An antibody Fv against a sirohydrochlorin chelatase

An arginine on one of the target's helices offers an antibody both a positive charge and a long stem to lie against. Around it, this site on sirohydrochlorin chelatase from Tepidiphilus takes in a second helix, strand residues and a proline-rich loop. The structures and outcomes described here all came from computation, and none was measured in the lab.

Target: MNTTPAVILFAHGARDPQWAEPVLAVAQQLRQSLPGAFVQPAFLEFLPPGLPEAVEVALARGHRRVVLVPVFIAVGGHLREDLPRLVDSVRAAHPDVSIEVLPALGATESVRRAMADTVLEWVVGGV

Starting Fv: VH: EVQLVESGGDLVKPGGSLKLSCAASGFTFSKYWMSWVRQTPDKRLEWVATINDDGSETYYPDSVKGRFTISRDNAKNTLYLQMSSLKSEDSAMYYCARLWLKEVFPFEYWGQGTLVTVSA VL: DIVMTQSPSSLTVTAGEKVTMSCTSSQSVYHILWLEDFLTWYQQKPGQPPKVLIYWADYRYSGVPDRFTGSGSGTDFTLTISSVQAEDLAVYYCQNDGNSNYTFGGGTKLELK

HC and LC mark the binder's heavy and light chains, each numbered sequentially, and residues without either label are the target's. Each trial was made from, and compared with, the best design so far: the incumbent.

1. LC W34R and LC W56D replaced two tryptophans. LC W34, in CDR-L1, lay against Q40, P49, E53, A54 and V57 and made a backbone hydrogen bond to R31, while LC W56 touched V57 and R61. The pair hurt predicted binding badly, and no reliable pose emerged. Charged side chains were probably poor covers for nonpolar V57.

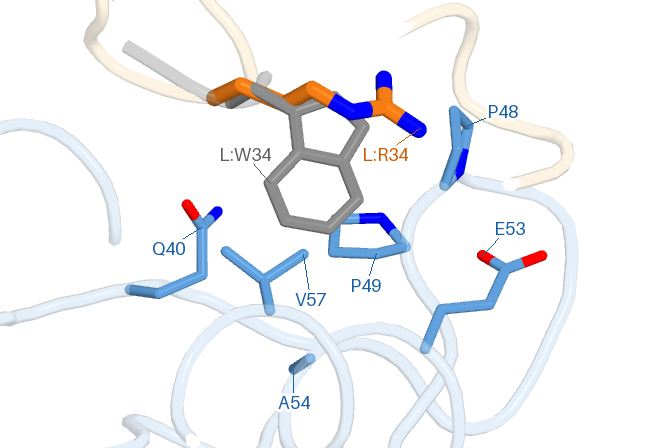
LC W34R near target Q40, P49, E53 and V57, with the old side chain gray, the new one orange and target residues blue. Throughout, dashed lines are the polar contacts of just the one model drawn; the discussion ignores those that don't recur across predictions.

2. LC L33V and LC W34L shrank neighboring residues. LC L33 had rested on F43, L47 and P48, with a backbone hydrogen bond to Q40. The modelled interaction suffered severely, and the Fv could not be placed with confidence. Both replacements were nonpolar, suggesting that size and shape mattered too.

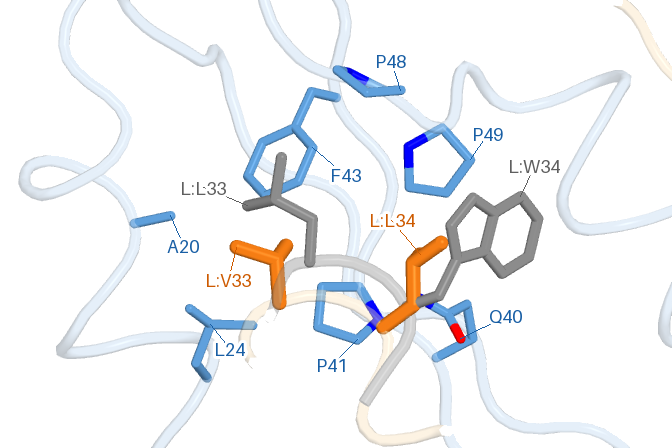
LC L33V and LC W34L laid onto the earlier design's pose, near target Q40, F43, P48 and P49.

3. LC I32F and LC Y55W enlarged residues that only grazed the target, the first at L24 and the second, a framework position, at A60 and R61. The variant gained predicted affinity and became the incumbent. LC F32 reached P17 and L24, and LC W55 covered V57, A60 and R61. The larger side chains plausibly filled spare room, though their shares could not be separated.

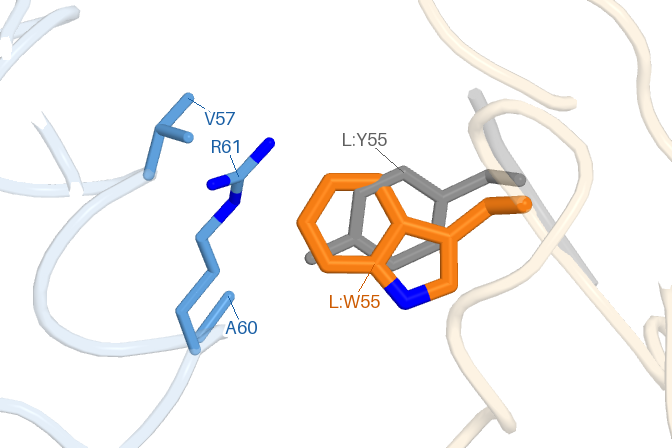
LC Y55W beside target V57, A60 and R61.

4. HC E103H and HC P106L changed CDR-H3 residues with no lasting hold on the target. They helped predicted binding and were carried forward. Neither new residue made steady contact, and the salt bridge from HC K102 to E53 disappeared, so the contacts did not explain the gain.

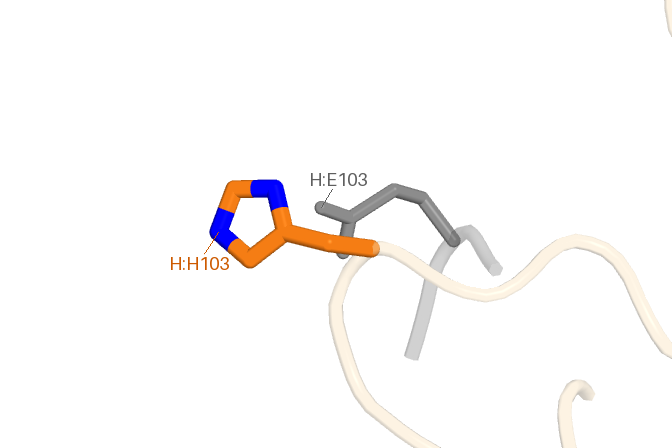
HC E103H, with no target residue close enough to be drawn.

5. HC W100I, LC F32M and LC L35V came together. HC W100 sat on V57 and A60, and LC F32 on P17 and L24. LC L35 touched L24, Q28 and R31, also hydrogen bonding to R31 through the backbone. The computed interaction weakened greatly. LC M32 kept its partners, but HC I100 fell out of contact and LC V35 traded L24 and Q28 for P41. The short, branched replacements may have lacked reach.

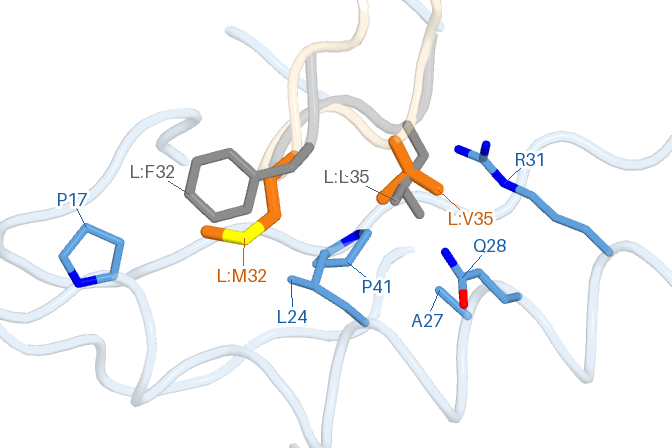
LC L35V and LC F32M near target P17, L24, Q28 and R31.

6. HC W100F trimmed the ring on V57 and A60, while LC S100N changed a CDR-L3 residue without steady contact. The variant roughly kept its predicted affinity, and the incumbent stayed. HC F100 held both partners and LC N100 found none. A smaller aromatic apparently sufficed where isoleucine had lost touch.

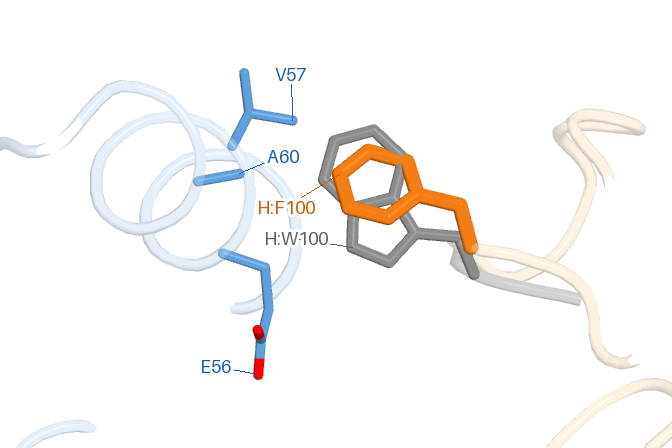
HC W100F beside target E56, V57 and A60.

7. LC W34H and LC W56Y put smaller rings in place of the tryptophan spanning Q40, P49, E53, A54 and V57 and the one touching V57. Predicted binding fell sharply, leaving no trustworthy pose. Aromatic character alone seemed insufficient for at least one of these positions.

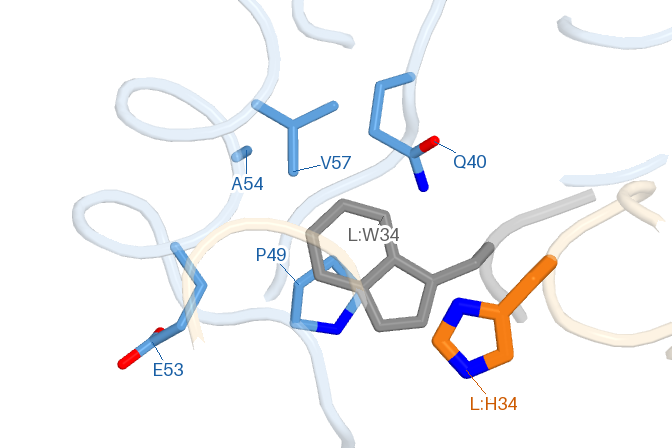
LC W34H laid onto the earlier design's pose, near target Q40, P49, E53 and V57.

8. HC L101N, LC Y30T and LC W34F altered a leucine on E53 and E56, a tyrosine brushing Q28, and the broadly engaged tryptophan. The modelled interaction suffered heavily. HC N101 and HC H103 hydrogen bonded to E53, but LC T30 made no steady contact. LC F34 made a backbone hydrogen bond to R31 yet lay against only P49. The new polar bonds apparently could not repay the lost packing.

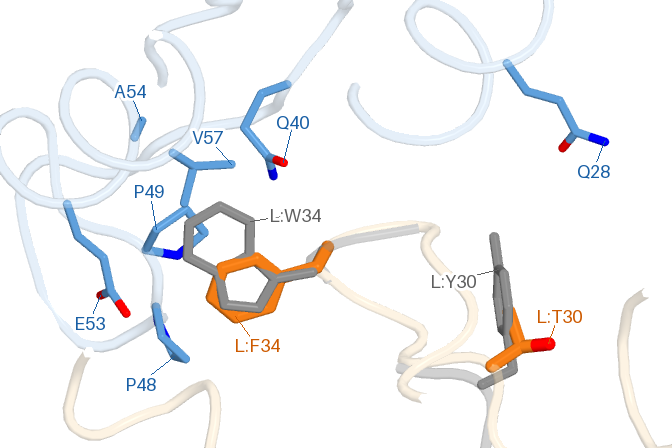
LC W34F and LC Y30T near target Q28, Q40, P49 and V57.

9. LC F32V, LC L35G and LC W56Y reduced the side chains on P17 and L24, on L24, Q28 and R31, and on V57, respectively. The variant lost much of its predicted affinity. LC G35 lost contact, LC V32 only skimmed L24, and LC Y56 hardly reached V57 and R61. Thinner coverage of both helices was the likely cost.

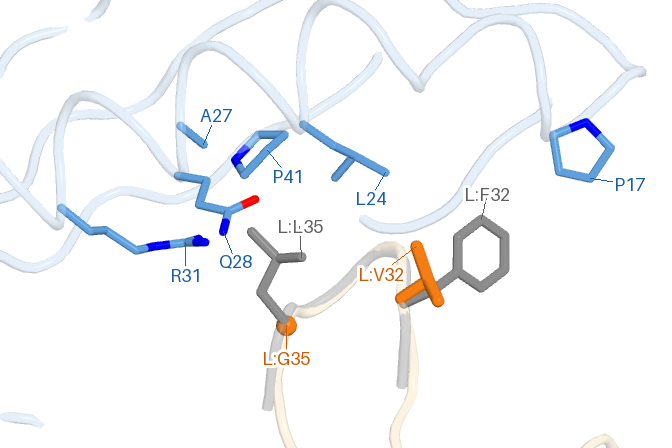
LC L35G and LC F32V near target P17, L24, Q28 and R31.

10. HC L101F enlarged the leucine on E53 and E56, and LC W55L removed the ring over V57, A60 and R61. Together they hurt predicted binding badly. HC F101 added V57, but HC W100 lost it, LC L55 came away from the target, and LC W34 let go of Q40 and A54. Crowding at one position and a gap at the other may both have contributed.

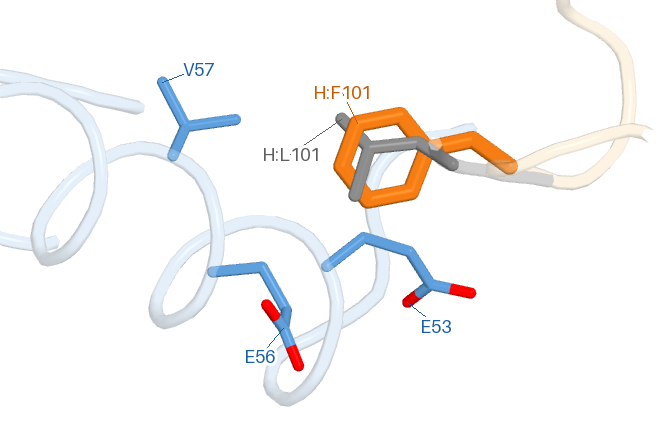
HC L101F beside target E53, E56 and V57.

11. HC L101F, again replacing the leucine on E53 and E56, was paired with LC F32L at the P17 and L24 patch. The computed interaction was far poorer. LC L32 merely grazed L24, while HC F101 traded E53 for V57. HC W100 again lost V57, suggesting that the two rings competed for it.

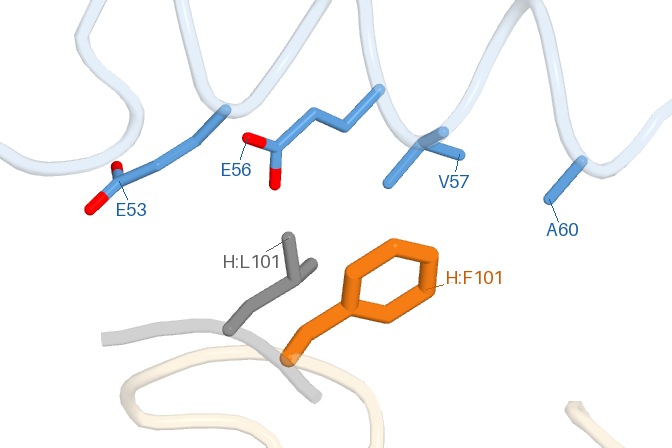
HC L101F near target E53, E56, V57 and A60.

12. LC W34F, LC L35I and LC W56Y were conservative substitutions at the tryptophan reaching from Q40 to V57, the leucine on L24, Q28 and R31, and the tryptophan on V57. Predicted affinity dropped steeply. LC Y56 kept V57 and LC I35 swapped Q28 for P41, but LC F34 touched only P48 and P49. As in trial 8, phenylalanine seemed too small to bridge loop and helix, and new hydrogen bonds from HC H103 to E53 brought no rescue.

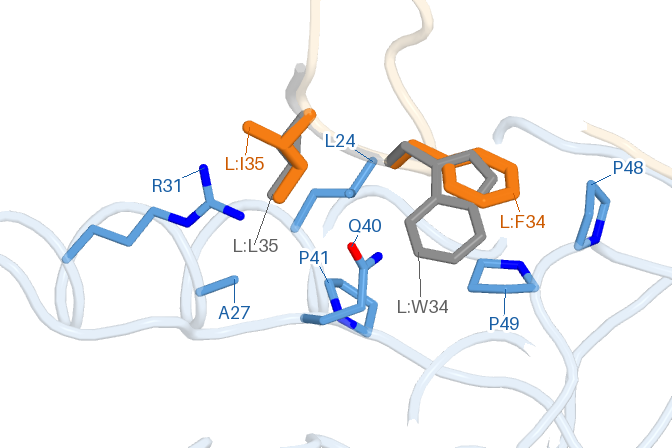
LC W34F and LC L35I near target L24, R31, Q40, P48 and P49.

13. LC L35P, LC W55Y and LC Y59W changed the leucine on L24, Q28 and R31, the ring over V57, A60 and R61, and a tyrosine that leaned on and hydrogen bonded to R61. They hurt predicted binding. LC P35 scarcely met R31 and lost the backbone hydrogen bond, perhaps because proline has no amide hydrogen. LC Y55 exchanged its packing for a hydrogen bond to R61, while LC W59 kept only its packing.

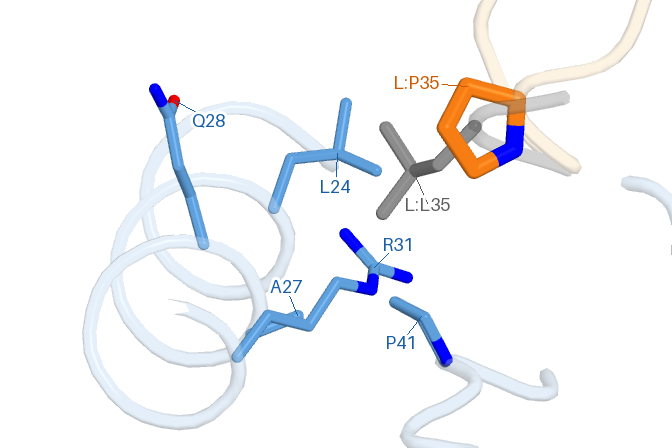
LC L35P near target L24, Q28, R31 and P41.

14. HC W100F, LC E36W and LC Y61D changed the ring on V57 and A60, a glutamate salt-bridged to R31 and R61, and a tyrosine without steady contact. The modelled interaction benefited, making this the incumbent. LC W36 lay against R31, F38 and R61 and hydrogen bonded to Q40. HC F100 kept its partners and LC D61 had none. Elsewhere, the backbone hydrogen bond to Q40 passed from LC L33 to LC W34, and LC F32 lost L24. Covering the arginines may have been worth more than pairing their charges, though LC E36W was never tried alone.

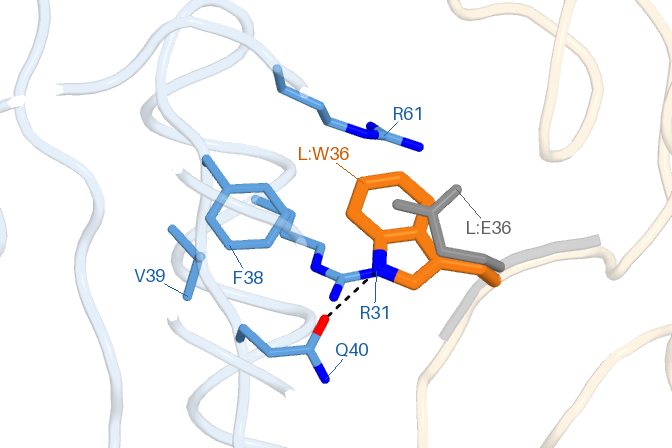
LC E36W among target R31, F38, Q40 and R61.

The design from trial 14 was the best overall, with a confidently modelled interface and far better predicted binding than the start. It carried HC W100F, E103H and P106L, and LC I32F, E36W, Y55W and Y61D.

Final Fv: VH: EVQLVESGGDLVKPGGSLKLSCAASGFTFSKYWMSWVRQTPDKRLEWVATINDDGSETYYPDSVKGRFTISRDNAKNTLYLQMSSLKSEDSAMYYCARLFLKHVFLFEYWGQGTLVTVSA VL: DIVMTQSPSSLTVTAGEKVTMSCTSSQSVYHFLWLWDFLTWYQQKPGQPPKVLIWWADYRDSGVPDRFTGSGSGTDFTLTISSVQAEDLAVYYCQNDGNSNYTFGGGTKLELK

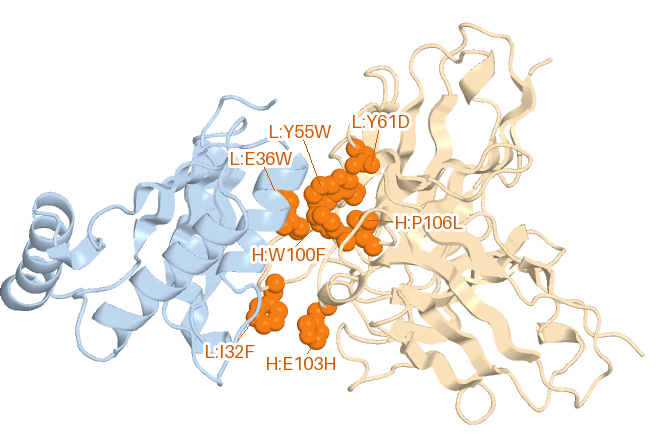
The final complex, with the target pale blue, the binder pale orange and side chains that differ from the start as orange spheres.

The predictions favored broad, well-fitted packing, chiefly from CDR-L1, although every trial combined substitutions and so left individual preferences inferred. At the center they favored LC W34 spanning Q40, P49, E53 and V57, flanked by LC L33 on F43, L47 and P48 and LC L35 on L24, Q28 and R31. Large rings suited the surroundings: LC F32 on P17, LC W36 against R31, F38 and R61, and LC W55 and LC W56 on the V57 helix. That helix also accepted phenylalanine or tryptophan at HC position 100, with leucine preferred at HC position 101.

Salt bridges appeared dispensable, since improved designs gave up those to E53, R31 and R61. The changes to avoid, on these predictions, were replacing LC W34 or LC L35, even conservatively, shrinking the LC rings, crowding HC position 101, and trading packing for an extra hydrogen bond.